Scientist: The target is the beta-lactamase hydrolase-like protein from Rhodobacterales.

Target sequence: MDIRYITEDYAVSPQIQPADVSELAQQGFTLVICNRPDSEVSGDEASAAIAAACKDAGLDFVRIPVDHSGLTPEMLAAHRSAVETAEGKAFAYCRSGTRSTHIWALGQAGRMPASEIIASGARGGYDLSPLAPTIDALAKAAD

Starting minibinder: QDVKDFIIIIIEEVEKAKNLKDLKKRLIFFLPKLEELRPTASKKDQGLVDDIQDILIEAILQLQFHNDDDKEELKKKVSEIKSELKYLYDSYYQ

Structure prediction before any mutation:
């Protein structure tokens, strides 16, 4: 499977299948976050199927679906809290991994320099440079 | 309605956008239209619908945090969307 590390403890990927979950457990992940709304998927890609595989493999599973309605401060805080409280590494997915990277990045505003946030996204293959003004604005509001 | 024809229609519509707010509205308009095509599309074209929707959703999310009047960002975003859609068209139909 395609595991894209943003930091040492947070990775993202495109849509996963139930069979991929055992590899996440073997790699030291303890949490899977689903950022993809169920309206975008069916069958074995539905969040319930992934959640069942996580339960069988001993991983925690959380849904924080992101659609075109956008990202709220509550979603950013919930996603950050889930990652921060995970016992091991946290893994998040959506259609392409982009939404999972964006919600992480905005959640880090004011906690990491924007340049480090963008570099972390680039490590995973995601260009976060368009988010820089937003990251700066969120960091300033946190002051 | 043919999914490849929808790619061409989306490209034409994003080119007409007056500002980032208008671009966002045009992108959102196509999401339910693509869902209407999915049940009757071939397996290949269902994958293409998914890929088009991903491009549109990612663009819409990036626009959430931009000033509606940023004309340089408008040009950049329109060009990026067109390039991604053209790449999909070529990848599926070349």

Each effect rests on how a model rates the predicted interface, so structures and outcomes alike are computed, not measured.

The first candidate is I57L+L61K+Q62H, in the binder's third helix. Ile57 rests on target Arg99, Leu61 on target Val66, Gly70 and Arg99, and Gln62 on target His102. What happens?

Colleague: It comes out behind the starting design in the prediction, with no reliable placement. Lysine may be unwelcome in a partly nonpolar site beside an arginine, though any of the three could be responsible.

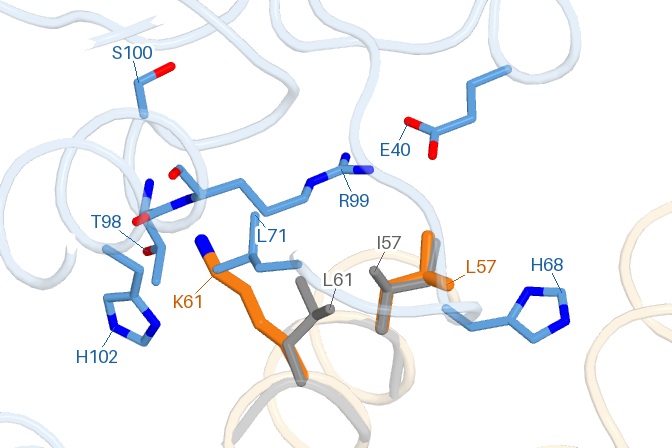
L61K and I57L overlaid on the earlier pose near target Leu71, Arg99 and His102, with old side chains gray, new ones orange and target residues blue. The close-ups each come from a single predicted structure, whose polar contacts are dashed; only those that persist from model to model count as bonds in the text.

Scientist: What about I28S+F65N? Ile28, in the second helix, meets target His68, and Phe65, in the loop after the third, lies against target Leu106 and Thr134.

Colleague: The predicted effect is negative, and the model cannot settle on a binding mode. Two small polar side chains probably give up useful hydrophobic packing.

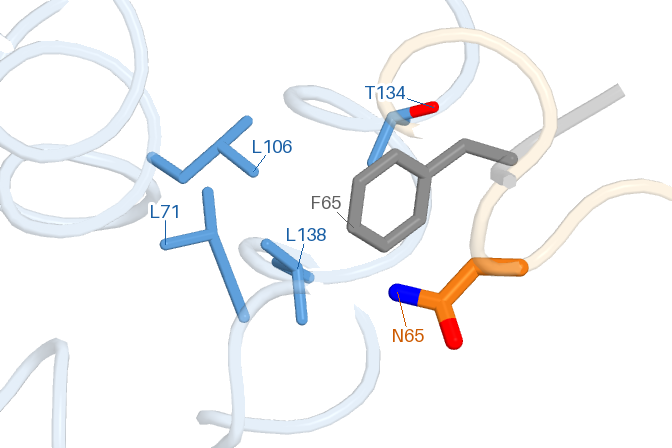
F65N with target Leu71, Leu106, Thr134 and Leu138.

Scientist: Next is Q53R+H66L. Gln53, in the third helix, has no consistent partner, and His66, in the loop, grazes target Pro130.

Colleague: This is a far better predicted binder and becomes the running best. Arg53 lies against target Glu40, though near the like-charged Arg36, and Leu66 covers target Pro133. Binder Leu61 trades target Arg99 for Leu71. Charge complementarity and added nonpolar contact could both contribute.

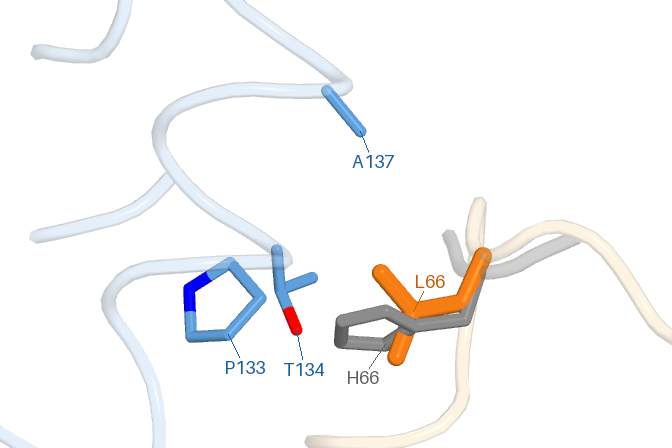
H66L, with the old binder overlaid on the new pose, beside target Pro133, Thr134 and Ala137.

Scientist: From there, how does D50E+Q62N fare? Asp50, in the third helix, touches target Arg95. Gln62 now contacts target Pro130 and Leu131, with a backbone hydrogen bond to Thr134.

Colleague: It falls far behind in the prediction. Glu50 still meets Arg95, and Asn62 loses only Pro130. Such small differences don't explain the drop.

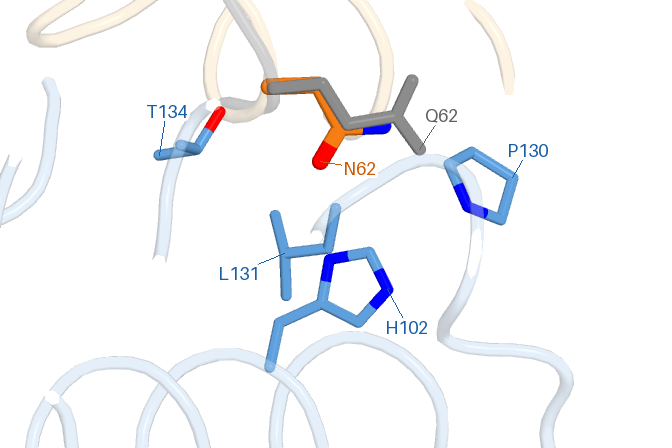
Q62N with target His102, Pro130, Leu131 and Thr134.

Scientist: And I57L+E58R+F65W? The old residues sit against target Asp67, Thr98 and Leu138, respectively.

Colleague: The predicted effect is strongly negative, and the binder docks differently. Leu57 moves to target Ala137 and Leu138, Arg58 pairs with target Glu74, and Trp65 lands on target Val66, Asp67 and Arg99. The reversed charge or larger ring may disfavor the earlier arrangement.

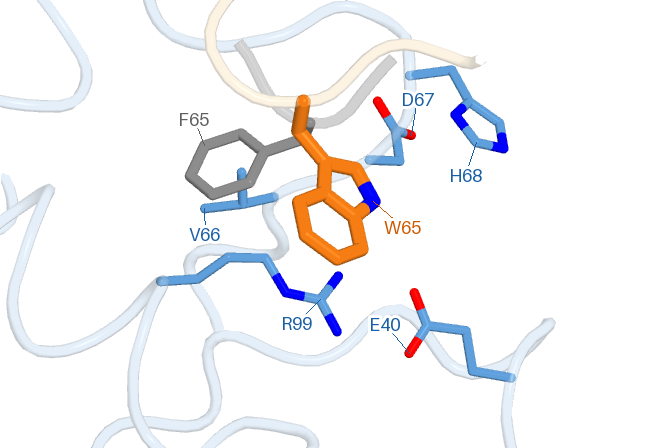
F65W, with the old binder overlaid on the new pose, near target Val66, Asp67 and Arg99.

Scientist: What of I57L+Q62L? Ile57 touches target Asp67, and Gln62 touches target Pro130, Leu131 and Thr134.

Colleague: That makes a much poorer predicted binder. Both leucines keep those partners and Leu57 adds target His68, but binder Glu58 leaves target Thr98. Altered shape or lost polarity may matter, though the contacts reveal little.

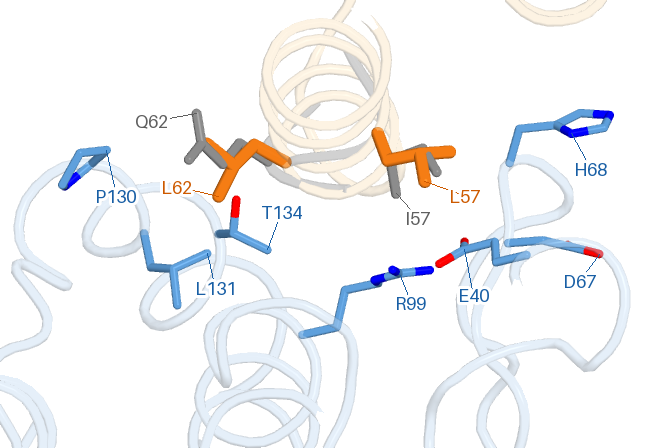
Q62L and I57L with target Asp67, His68, Pro130, Leu131 and Thr134.

Scientist: Now take D54A+F65M+L66F. Asp54, in the third helix, forms salt bridges with target Arg95 and Arg99, close to Glu40. Phe65 and Leu66 cover target Leu138 and Pro133.

Colleague: The prediction puts it far behind, without a dependable pose. Alanine cannot pair with the arginines, a plausible cost, but the loop changes too.

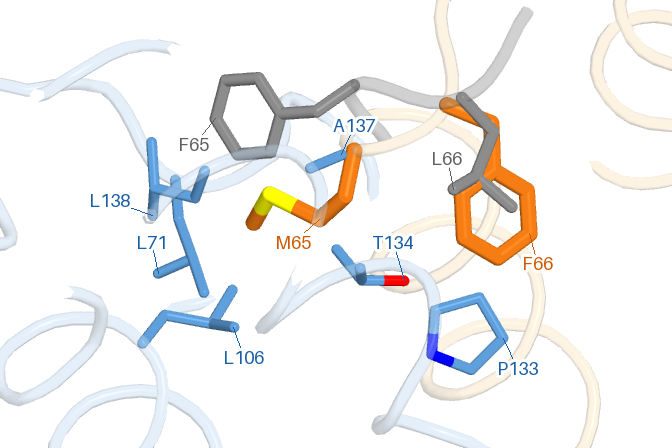
F65M and L66F overlaid on the earlier pose near target Leu106, Pro133 and Leu138.

Scientist: How about L31A+P32D+Q62N? In the second helix, Leu31 leans on target His68 and Pro32 has no regular partner. Gln62 still meets target Pro130, Leu131 and Thr134.

Colleague: It comes out ahead in the prediction and is the new running best. Ala31 keeps His68, while Asp32 and binder Arg53 both hydrogen-bond to it. Arg53 also makes a salt bridge with target Glu40. Asn62 retains its partners and adds a hydrogen bond to target His102. This polar network may explain the gain, but Q62N also appeared in a losing pair, so it earns no separate credit.

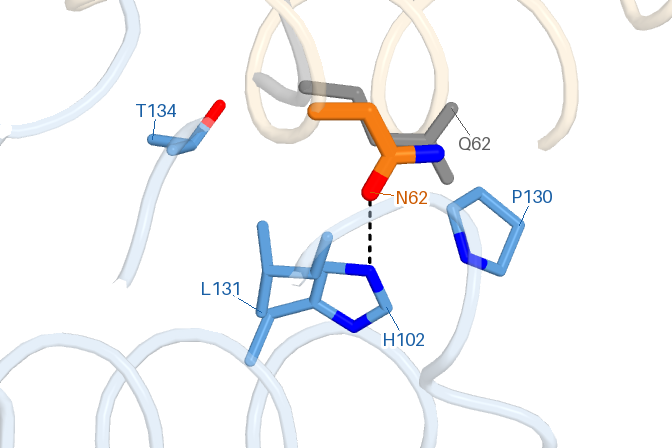
Q62N beside target His102, Pro130, Leu131 and Thr134.

Scientist: What does I8V+D50E do to that design? Ile8, in the first helix, makes no lasting target contact, and Asp50 touches target Arg95.

Colleague: The predicted effect is negligible. Val8 stays out of the interface. Glu50 gains a salt bridge with Arg95, but binder Arg53 loses its bond to target His68, perhaps offsetting it.

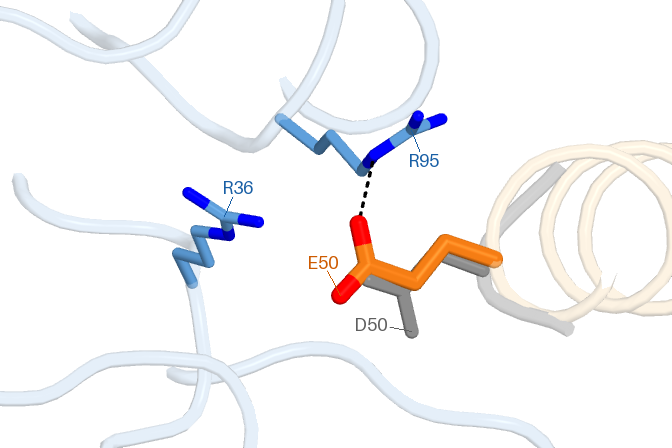
D50E with target Arg36 and Arg95.

Scientist: Consider D54E+F65R. Asp54 bridges target Arg95 and Arg99, while Phe65 nestles against target Leu106, Thr134 and Leu138.

Colleague: It is a poorer predicted binder. Glu54 hydrogen-bonds to target Ser96 but keeps only the Arg99 salt bridge and sits near the negative Glu40. Arg65 retains only Leu138, and its charge probably suits that nonpolar patch badly.

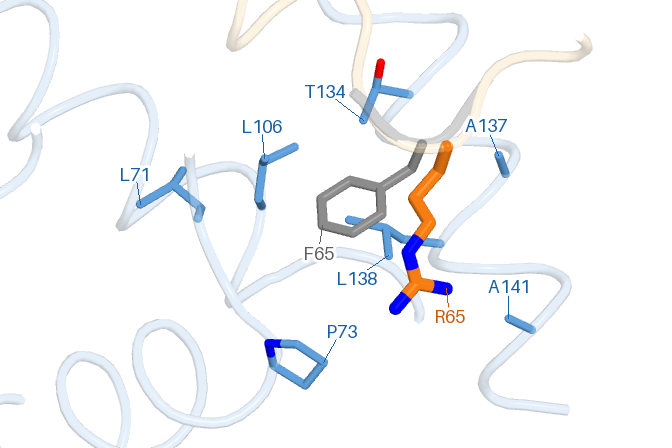
F65R with target Leu106, Thr134 and Leu138.

Scientist: And I28V+D50E? Ile28 now only brushes target His68, and Asp50 lies against target Arg95.

Colleague: The prediction is about level with the running best. Val28 still brushes His68, and Glu50 pairs with Arg95. Binder Arg53 nears the like-charged target Arg99, possibly cancelling any benefit.

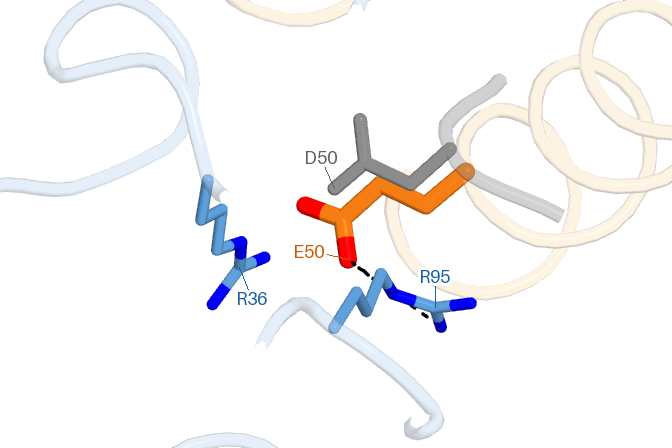
D50E near target Arg36 and Arg95.

Scientist: What about D2T+I28V? Asp2, at the binder's N-terminus, has no regular partner, and Ile28 skims target His68.

Colleague: Again there is no real predicted change. The contacts stay as they were, suggesting both positions are peripheral here.

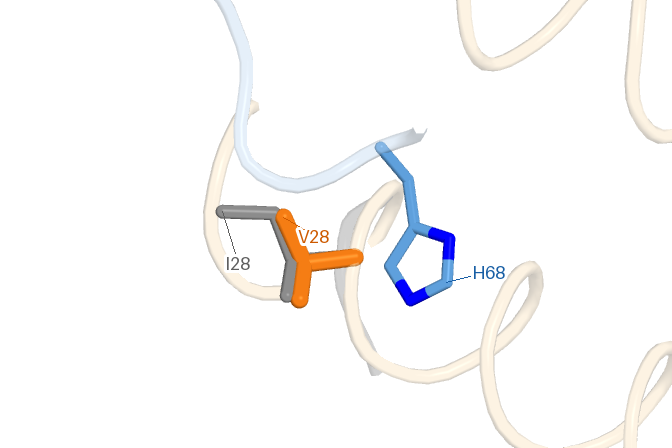
I28V with target His68.

Scientist: Then comes D32E+D50E+L63I. Asp32 hydrogen-bonds to target His68, Asp50 meets target Arg95, and Leu63, late in the third helix, grazes target Thr134.

Colleague: It comes out roughly even in the prediction. Glu50 forms its salt bridge, Ile63 still grazes Thr134, and Glu32 simply rests on His68. Both Asp32's and Arg53's hydrogen bonds to that histidine vanish, so they appear dispensable in this combination.

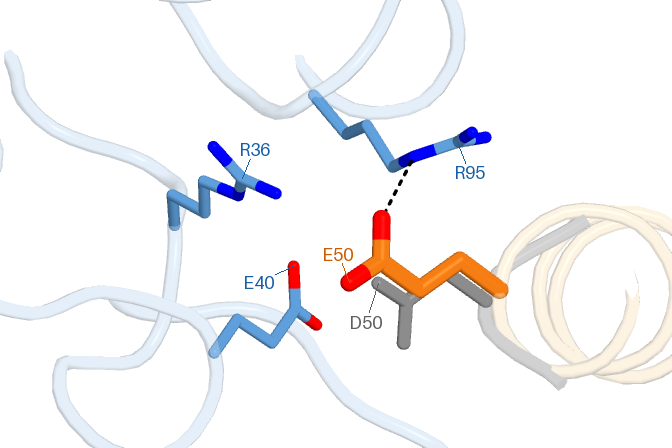
D50E with target Arg36, Glu40 and Arg95.

Scientist: How does D50E+A59G compare? Asp50 touches target Arg95, and Ala59, in the third helix, has no steady partner.

Colleague: The predicted effect is neutral. Glu50 stays on Arg95, now near target Glu40 and without a salt bridge. Gly59 adds no contact, and glycine's usual cost to a helix doesn't show.

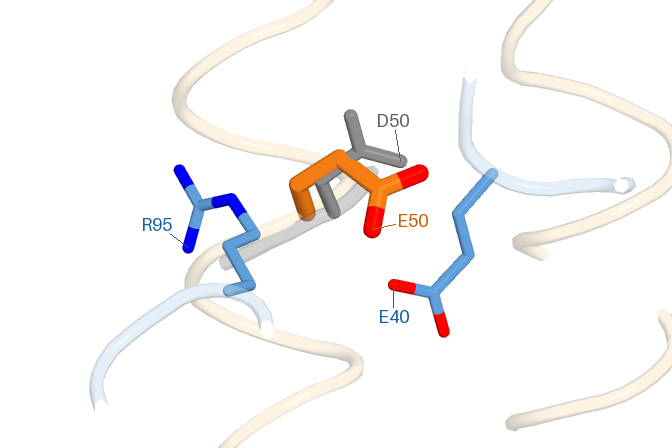
D50E between target Glu40 and Arg95.

Scientist: Next is D54K+L61W+L63E. Asp54 pairs with target Arg95 and Arg99. Leu61 fits among target Val66, Gly70, Leu71, Arg99 and His102, and Leu63 lightly touches target Thr134.

Colleague: This is a far poorer predicted binder, with no trustworthy placement. Lysine would face two positive charges and tryptophan may overfill the leucine's site, though neither is tested alone.

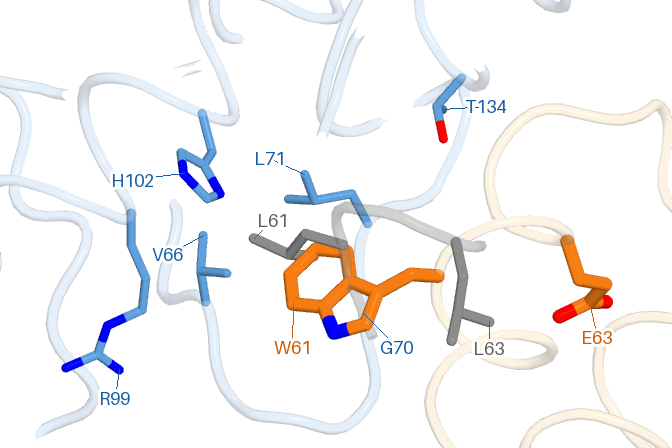
L61W and L63E with target Val66, Leu71, Arg99, His102 and Thr134.

Scientist: What about I57E+Q64I? Ile57 lies across target Asp67, His68 and Arg99. Gln64, in the loop, meets target Gly70 and Leu71 and hydrogen-bonds to Leu71's backbone.

Colleague: The predicted effect is heavily negative. Glu57 pairs with Arg99 near target Glu40, while binder Asp54 loses Arg99, so the acids may compete. Ile64 reaches target Leu71, Leu106 and Thr134, but its side chain cannot replace the glutamine's hydrogen bond.

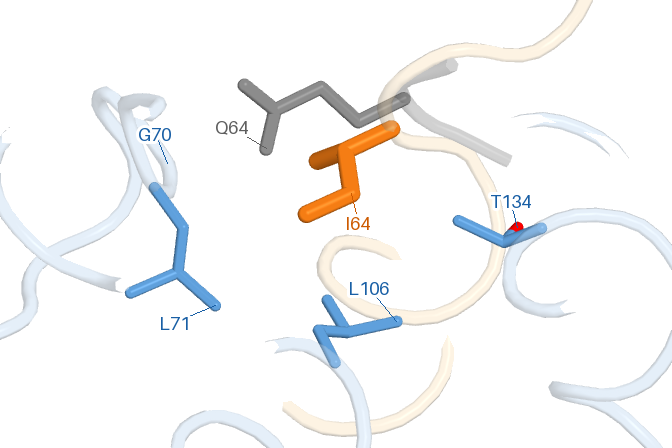
Q64I with target Gly70, Leu71, Leu106 and Thr134.

Scientist: And D50Y+I60L? Asp50 contacts target Arg95, and Ile60, in the third helix, contacts target His68.

Colleague: It ends up behind in the prediction. Tyr50 keeps Arg95 and hydrogen-bonds to target Glu40's backbone, while Leu60 keeps His68. Binder Arg53 loses its His68 bond, but it does so in neutral candidates too. Losing the negative charge or isoleucine's shape may matter more.

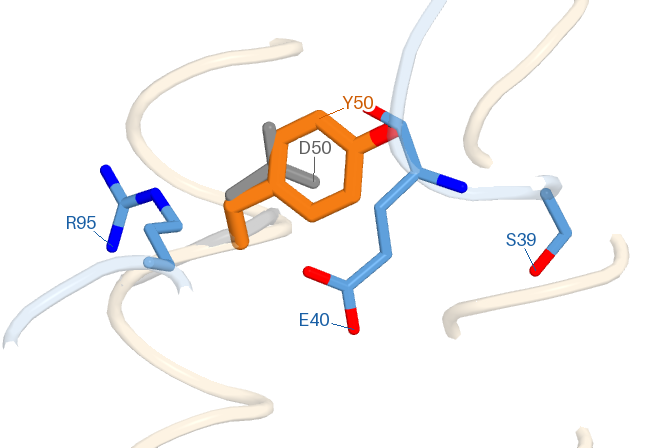
D50Y with target Ser39, Glu40 and Arg95.

Scientist: How about R53M+L61Y+E80D? Arg53 engages target Glu40 and His68, Leu61 fills its site between target Val66, Leu71, Arg99 and His102, and Glu80, in the fourth helix, touches target Pro130.

Colleague: The prediction places it far behind. Met53 only skims His68, and Asp80 loses its contact. Tyr61 bonds to target Asp67's backbone but leaves Arg99 and His102, and binder Asn62 loses its His102 bond. The missing salt bridge and the bulkier ring probably both hurt.

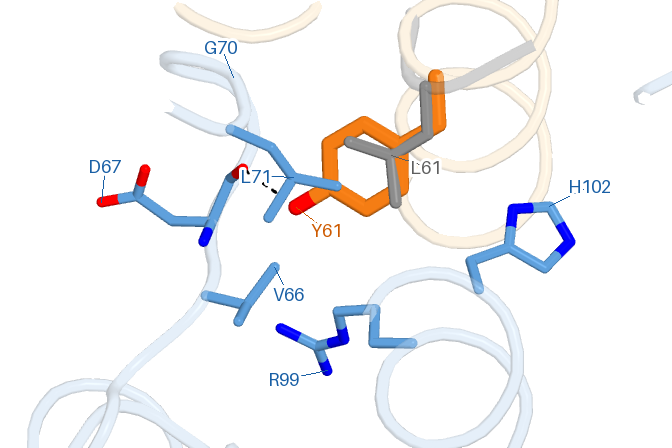
L61Y with target Val66, Asp67, Leu71, Arg99 and His102.

Scientist: What does D50E+F65Y+K77E give? Asp50 meets target Arg95, and Phe65 covers target Leu106, Thr134 and Leu138. Lys77, in the fourth helix, hydrogen-bonds to target Pro130's backbone.

Colleague: A poorer predicted binder. Glu50 pairs with Arg95, and Tyr65 keeps its packing while bonding to target Leu71's backbone. Glu77 only grazes Pro130, and binder Glu80 loses that proline. Removing lysine's hydrogen-bond donor is a likely cost, though tyrosine could contribute.

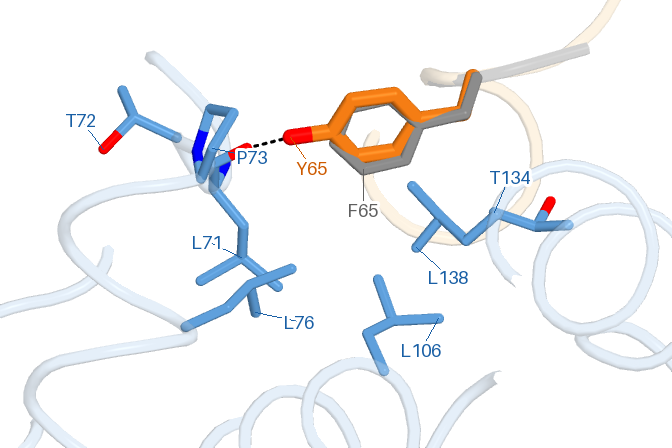
F65Y with target Leu71, Leu106, Thr134 and Leu138.

Scientist: Which design is best overall?

Colleague: The one carrying Q53R+H66L and L31A+P32D+Q62N, a far better predicted binder than the start.

Final sequence: QDVKDFIIIIIEEVEKAKNLKDLKKRLIFFADKLEELRPTASKKDQGLVDDIRDILIEAILNLQFLNDDDKEELKKKVSEIKSELKYLYDSYYQ

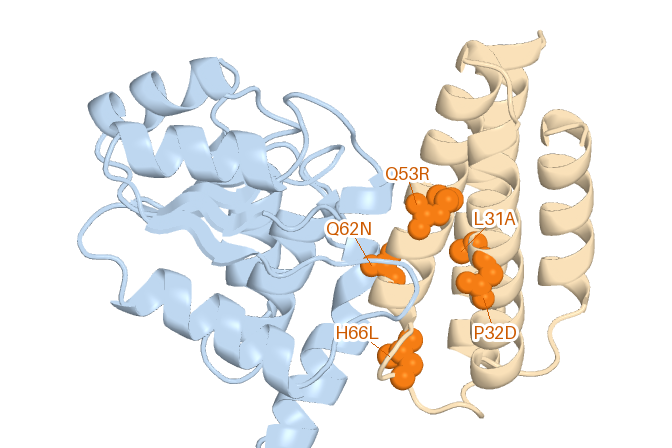
The whole final complex, with the target pale blue, the binder pale orange and side chains that differ from the start as orange spheres.

Scientist: So what does this target want?

Colleague: The predictions favor a helix and loop that match its charges and cover its nonpolar patches, although the replacements come in groups, so individual roles are inferred. On the charged side, they favor binder Asp51 and Asp54 facing the target's arginines, either acid at binder position 50, and Arg53 opposite target Glu40. Binder Ala31, Asp32 and Ile60 surround target His68.

For packing, they favor binder Ile57 and Leu61 against the target's Val66 to Leu71 loop and Arg99, Phe65 on target Leu106 and Leu138, and Leu66 on target Pro133. Binder Asn62, Gln64 and Lys77 supply hydrogen bonds to target His102 and the backbones of Leu71 and Pro130.

Candidates fare worse in the predictions when they remove or reverse the charge at binder position 54, put charge or a large ring at 61, or replace Ile57 or Phe65, even with something similar.